Student: The target is a carrier domain-containing protein from Flavobacteriales: MENQEEVYEKVYGIIADIAECDVKDLSPDTDLSNEMGVTSLMGLEVLVELERNFEVSLDEEILIKMTTPKDIVAILNEELAN
The starting nanobody, numbered sequentially along its chain, is: QVQLQESGGGLVQAGGSLRLSCAVSGSISSVDVTGWYRQAPGKQREFVASIIVNGRLYYRDSVKGRFTISRDNAKNTVYLQMNSLKPEDTAVYYCNAKSLVSPNSGGFTSYWGQGTQVTVSS

The two are predicted to dock like this:
């Protein structure tokens, strides 16, 4: 298992950079689209950065599951276990 | 429907260069992300580089400074210029394109090429 604090820190950093927001405004339950203005294109950028940082390959349906940082971390934990 | 065809692979000595091309059938402007992945025997496919339709570029840390991704919209082609090649870069290189299903749905479609072999001898 990856250190969960480190996983969240990386995820928050990626989101904050792409959405141009402060990591302090993010929590596990933050609705990225409705609260942070993450567009579908920004979501693709987040997906690409997740693939880069975690060395995983993410499927087409993952983008619609990426509602909150907690959702993203759950996806990553599943991909890294395989 | 998008189809991708890679070319430009081959055998090269360490320290050498190659330029990979990915020809995109249809308009390349209809895709939102294009990029390159690679897979060595017995390893998982790994991210190499991507270019977003907004112009942002992303690189795997181990290739940053050596590889350059670019797009030529007039030719419907994505390039990967690979300089200072190392034996560790030996892999099949795959072109990838991602297109949003719709602006509001959050889904995307991913397209893959057949791959082109890059072999870097010491």
């Amino acid at each position: 298992m990856e250190n969960q604090e480190e996983v969240y820190e990386k995820v928050y950093g990626i989101i904050a950079d792409i959405a141009e927001c402060d990591v302090k405004d993010l929590s596990p339950d933050t609705d990225l689209s409705n609260e942070m203005g993450v567009t579908s294109l920004m979501g693709l950028e987040v997906l690409v950065e997740l693939e880069r940082n975690f060395e995983v390959s993410l499927d087409e349906e993952i983008l619609i599951k990426m509602t909150t940082p907690k959702d993203i971390v759950a996806i990553l934990n599943e991909e890294l276990a395989n | 429907q998008v189809q991708l065809q890679e070319s430009g692979g081959g055998l090269v000595q360490a320290g050498g260069s190659l330029r990979l091309s990915c020809a995109v059938s249809g308009s390349i402007s209809s895709v939102d992300v294009t990029g390159w992945y690679r897979q060595a025997p017995g390893k998982q496919r790994e991210f190499v580089a991507s270019i977003i339709v907004n112009g942002r570029l992303y690189y795997r840390d181990s290739v940053k400074g050596r590889f350059t991704i670019s797009r030529d919209n007039a030719k419907n082609t994505v390039y990967l210029q690979m300089n200072s090649l190392k034996p560790e870069d030996t892999a099949v290189y795959y072109c990838n394109a991602k297109s949003l299903v719709s602006p509001n749905s959050g889904g995307f479609t991913s397209y893959w090429g057949q791959g082109t072999q890059v072999t870097v001898s010491s």

Tutor: Every structure and effect on binding here is a computer prediction, not a measurement.

Student: What does L100M do in the binder's CDR3?

Tutor: Predicted affinity falls. Leu100 rests against the target's Ser40 and Leu44, but with methionine the binder has no reliable placement. A branched side chain may fit here better than a longer, more flexible one.

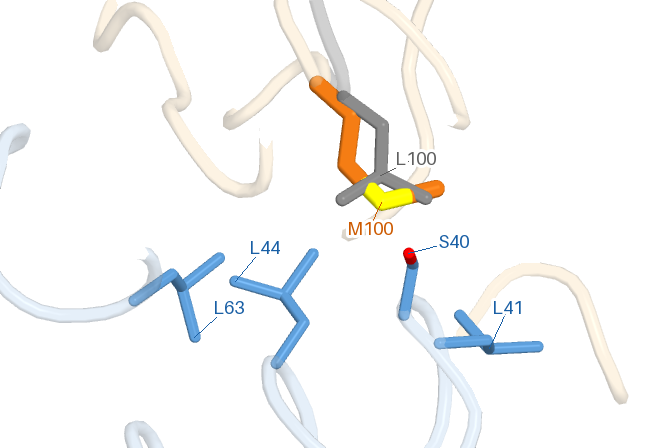
L100M near target Ser40, Leu41 and Leu44, with the old side chain gray, the new one orange and target residues blue. Throughout, dashed lines are the polar contacts of just the one model drawn; the text goes by what most predictions agree on, which may be fewer bonds.

Student: What about V53T in CDR2 with G106F in CDR3?

Tutor: Predicted binding is improved, and both swaps enter the parent sequence, the best design so far. Thr53 touches target Leu41 as valine did. Phe106 keeps glycine's backbone hydrogen bond to target Ile64 and adds packing on Ser33, Thr39, Ser40, Leu63 and Ile64. Covering that patch plausibly helps, though the swaps aren't separated.

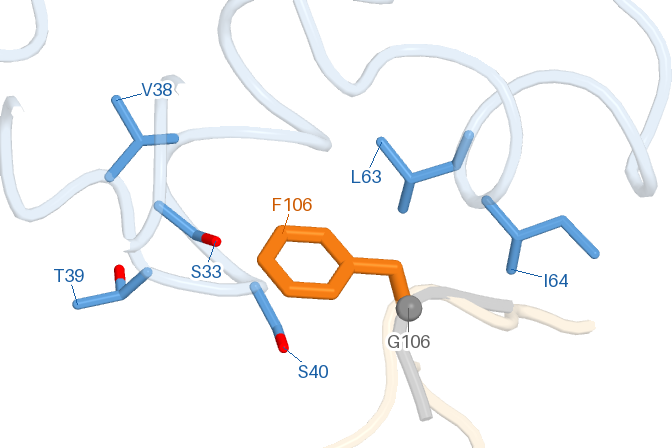
G106F among target Ser33, Thr39, Ser40, Leu63 and Ile64.

Student: And L100P with F106W?

Tutor: The predicted loss is large. The parent's Leu100 lies on target Ser40, Leu41 and Leu44, with Phe106 on the adjoining patch, whereas this variant cannot be positioned with confidence. Proline could distort CDR3, or tryptophan could be too bulky.

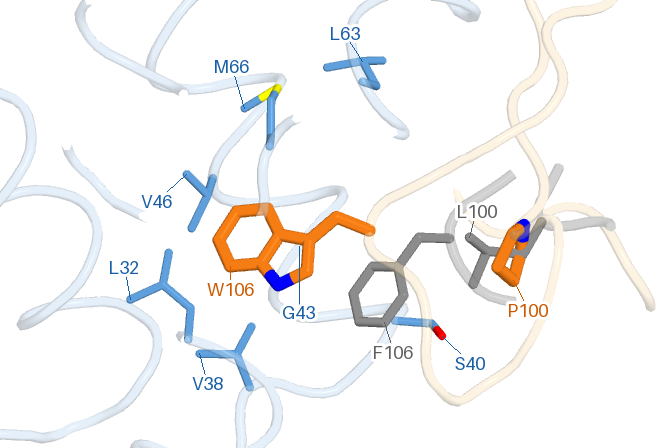
L100P and F106W near target Val38, Ser40 and Leu63.

Student: How do F106Y and F108L fare together?

Tutor: They are expected to hurt. Tyr106 keeps the ring's packing and hydrogen-bonds to the backbone of target Val38, but its backbone bond to Ile64 goes. At binder position 108, leucine retains phenylalanine's contacts with target Leu44, Glu60 and Leu63 while missing Leu47. Neither swap can be singled out.

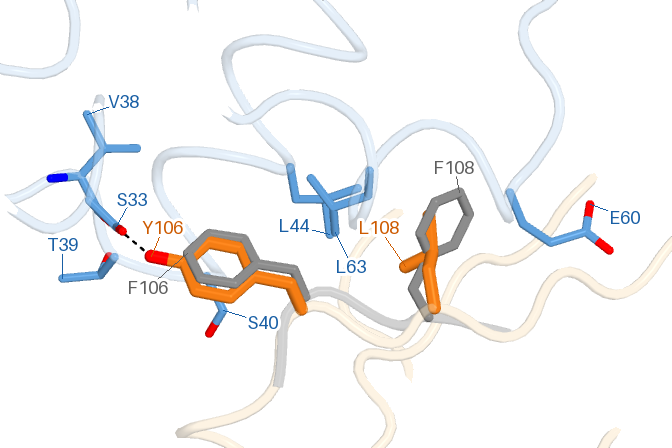
F106Y and F108L with target Val38, Ser40, Leu44, Glu60 and Leu63.

Student: What happens with Y59F in CDR2?

Tutor: Predicted binding is essentially unchanged, so the parent keeps tyrosine. Either ring only grazes target Arg52, which suggests that the hydroxyl contributes little.

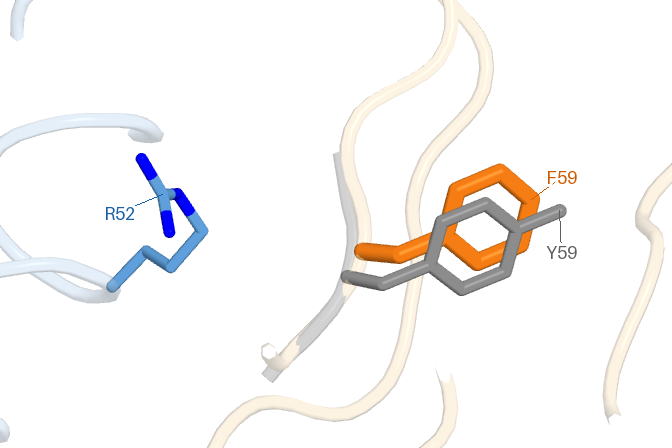
Y59F beside target Arg52.

Student: And D32S in CDR1?

Tutor: The predicted effect is negative. Aspartate and serine both just brush target Leu41 and Leu44, so their own contacts don't explain it. Binder Leu100 loses Leu41, but it also does so with the neutral Y59F.

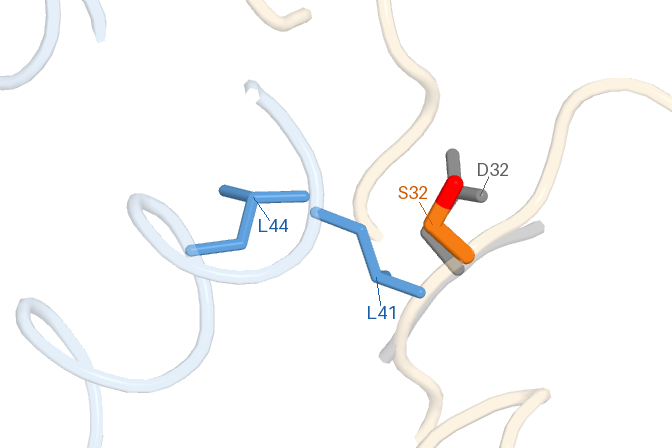
D32S near target Leu41 and Leu44.

Student: Suppose D32V is paired with F108L.

Tutor: Predicted affinity falls sharply, and no dependable complex emerges. In the parent, Asp32 sits at the rim and Phe108 covers target Leu44, Leu47, Glu60 and Leu63. Since D32S alone is unfavorable, removing the aspartate is a reasonable suspect, though unproven.

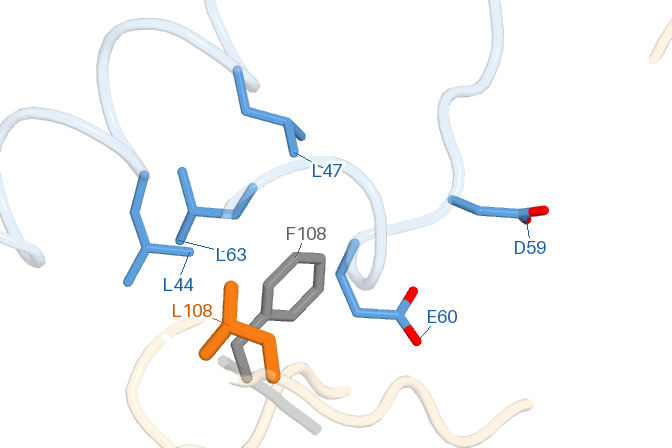
F108L near target Leu44, Leu47, Glu60 and Leu63.

Student: What about F108R with S110H, both in CDR3?

Tutor: Predicted binding is greatly reduced, with no trustworthy arrangement of the chains. The parent's Ser110 lies against target Glu60, making a backbone hydrogen bond. Histidine might crowd that spot, and arginine brings charge to the leucines under Phe108, a likely mismatch despite the nearby glutamate.

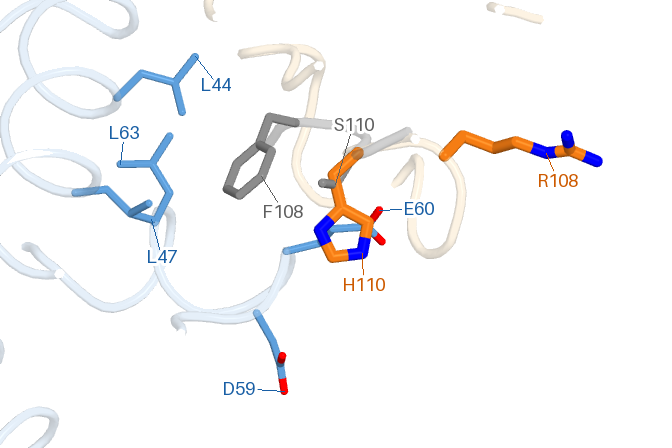
F108R and S110H laid onto the parent's pose, near target Leu44, Leu47, Glu60 and Leu63.

Student: And Y58K in CDR2 with F108N?

Tutor: This pair is expected to hurt badly, and the binder's position becomes uncertain. The parent's Tyr58 hydrogen-bonds to target Glu45 and leans on Glu49. Lysine complements their charge but lacks the flat ring, while asparagine probably covers the leucines under Phe108 poorly. Either could be responsible.

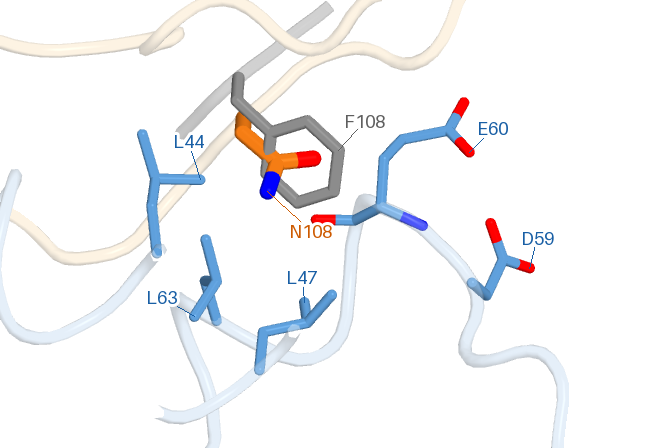
F108N near target Leu44, Leu47, Glu60 and Leu63.

Student: How about V33A in CDR1 with F108L?

Tutor: Predicted affinity rises, and both swaps join the parent sequence. Ala33 still touches target Leu44, and Leu108 again keeps Leu44, Glu60 and Leu63 without Leu47. The binder's framework residues Tyr37 and Arg45 now reach target Ser57. Two smaller side chains may let the binder settle differently, but F108L also appears in variants with predicted losses, so context seems to matter.

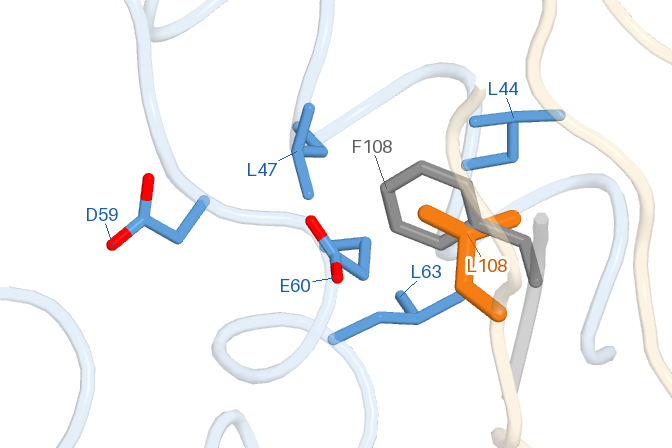
F108L with target Leu44, Leu47, Glu60 and Leu63.

Student: What do P103I and F106Q do in CDR3?

Tutor: They bring a large predicted loss. Pro103 makes a backbone hydrogen bond to target Ser40, whereas isoleucine has no lasting contact. Gln106 gives up the ring's broad packing and only skims target Ile64. The loop seems to lose its hold at both positions.

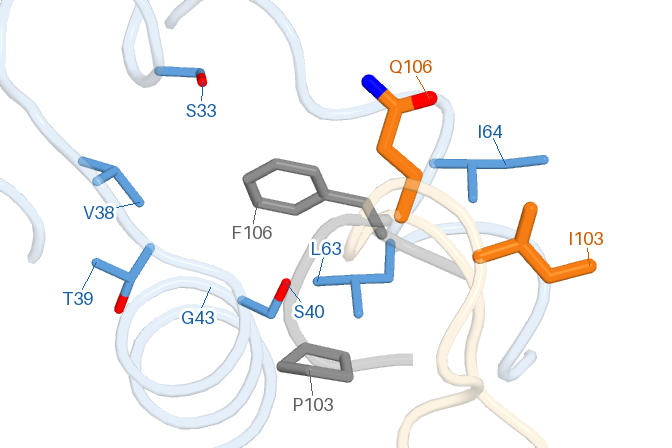
P103I and F106Q near target Thr39, Ser40, Leu63 and Ile64.

Student: And S50L with Y58H in CDR2?

Tutor: The predicted effect is strongly negative. Leu50 packs on target Val48, which serine hardly reaches. His58 keeps the hydrogen bond to target Glu45 and adds one to Glu49, but loses Arg52. Binder Tyr37 also stops packing on target Glu51 and Ser57. The extra bulk at 50 may shift the binder, though the contacts don't clearly account for so large a drop.

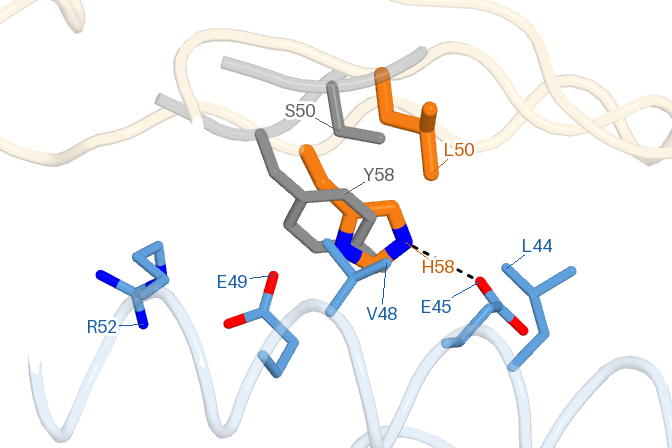
S50L and Y58H with target Glu45, Val48, Glu49 and Arg52.

Student: What does K98R do at the base of CDR3?

Tutor: It gives a predicted gain and is carried forward. In the current parent, Lys98 merely packs on target Leu44, having lost its initial salt bridge to Glu51. Arginine restores that bridge and hydrogen-bonds to the backbone of target Leu58. Its forked guanidinium group probably lets it serve both partners.

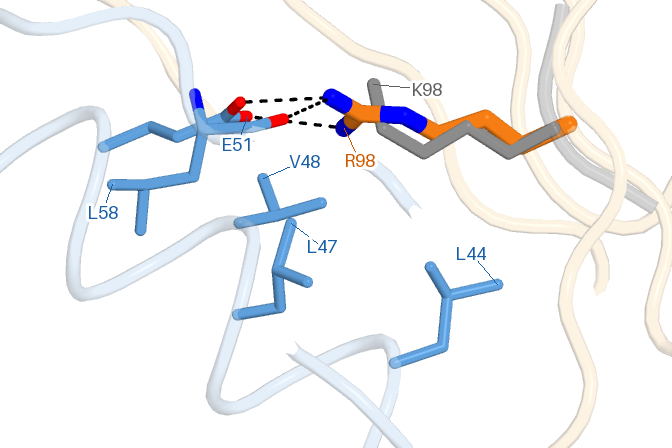
K98R with target Leu44, Glu51 and Leu58.

Student: How does D32Y fare?

Tutor: Predicted affinity falls steeply. Tyrosine packs on target Leu41, which aspartate only approaches, but CDR2 loses contacts: Thr53 leaves Leu41, Ile52 leaves target Val48, and Arg56 loses its salt bridge to target Asp17. Bulk may contribute, but serine is unfavorable too, so Asp32 perhaps supports the binder's loop arrangement.

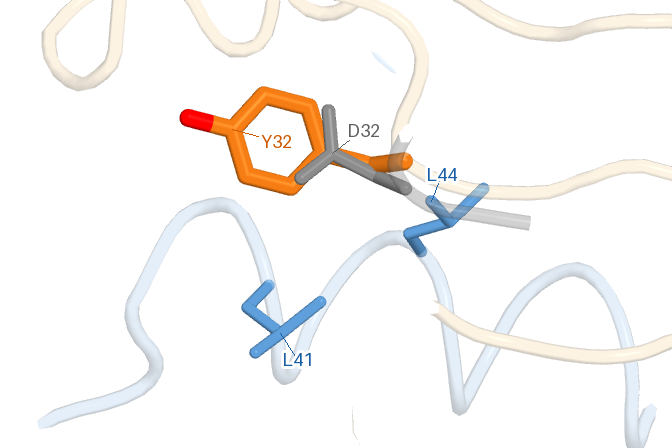
D32Y beside target Leu41 and Leu44.

Student: What about N104D and T109H in CDR3?

Tutor: Predicted binding stays about level, and neither is kept. Neither position holds a consistent contact with the target before or after, which probably explains the tolerance.

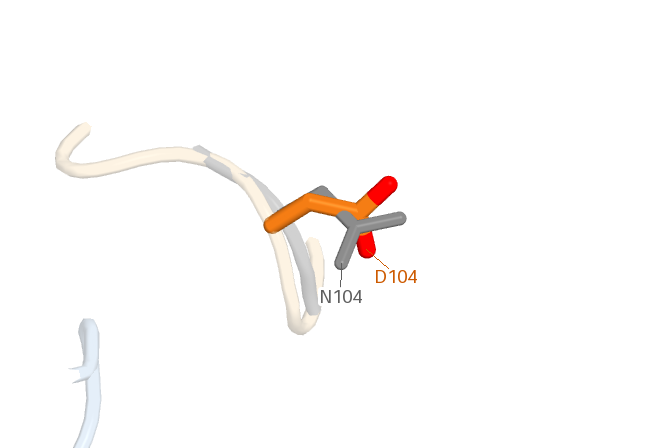
N104D, with no target residue close enough to be drawn.

Student: And F106V alone?

Tutor: Predicted binding is reduced. Valine keeps target Ile64 but loses Ser33, Thr39, Ser40 and Leu63, even as binder Ser105 gains a backbone hydrogen bond to Ser40. This swap isolates position 106 and suggests that being nonpolar isn't enough: the side chain must span the patch.

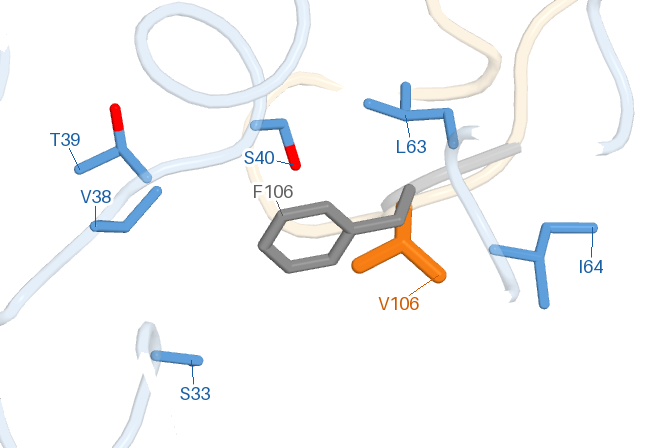
F106V among target Ser33, Thr39, Ser40, Leu63 and Ile64.

Student: What happens with S105L and F106Q?

Tutor: The predicted effect is negative. Where Ser105 scarcely meets target Ser40, leucine makes a backbone hydrogen bond to it and packs on Leu63. Gln106 again has only a glancing contact with target Ile64. The leucine apparently cannot make up for the missing ring.

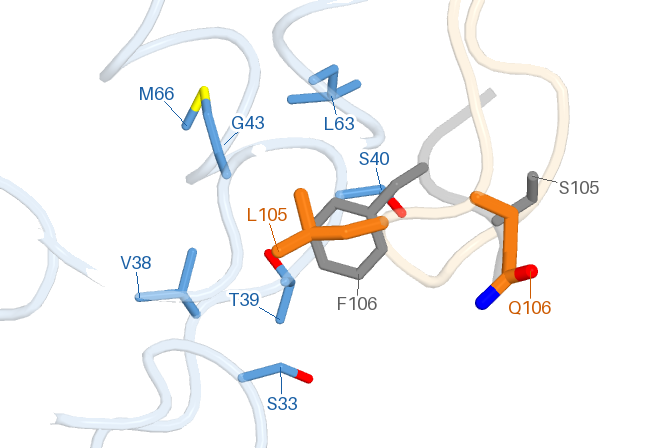
S105L and F106Q near target Ser40 and Leu63.

Student: Which design comes out best overall?

Tutor: The one carrying V33A, V53T, K98R, G106F and F108L: QVQLQESGGGLVQAGGSLRLSCAVSGSISSVDATGWYRQAPGKQREFVASIITNGRLYYRDSVKGRFTISRDNAKNTVYLQMNSLKPEDTAVYYCNARSLVSPNSFGLTSYWGQGTQVTVSS
Its predicted binding is greatly improved over the start, although the modelled interface is only moderately confident.

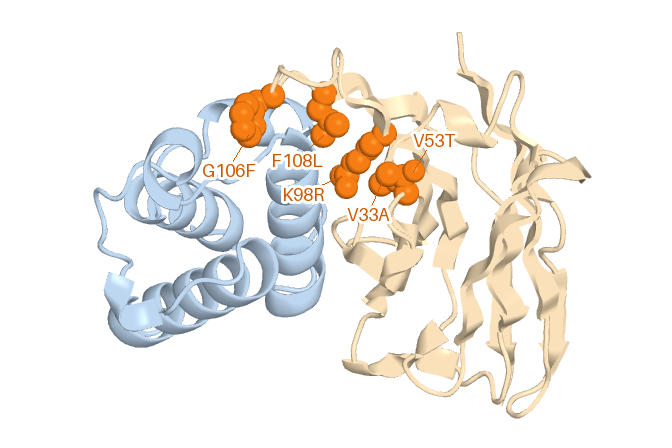
The final complex, with the target pale blue, the binder pale orange and the side chains that differ from the start as orange spheres.

Student: So what does this target want from a binder?

Tutor: The predictions favor nonpolar side chains of fitting size over its helical leucines. Binder Phe106 spans the patch formed by target Ser33, Thr39, Ser40, Leu63 and Ile64. Leu100 covers target Ser40 and Leu41, Pro103 holds Ser40 through a backbone hydrogen bond, and Leu108, together with a small Ala33, covers Leu44.

Around that core, they favor complementary charges and hydrogen bonds. Binder Arg98 meets target Glu51, Arg56 meets Asp17 and Glu45, and Tyr58 bonds to Glu45 while lying across Val48. The framework contributes too, with Tyr37 on target Glu51, Phe47 on Val48, Arg60 on Glu55 and Asp61 on Arg52, though no variant tests these.

In the binder, the predictions argue against shrinking Phe106 or replacing Leu100 or Asp32, however peripheral the aspartate looks. On the weaker evidence of paired swaps, they also disfavor polar or charged residues at 108, bulk at 50, and giving up Tyr58 or Pro103.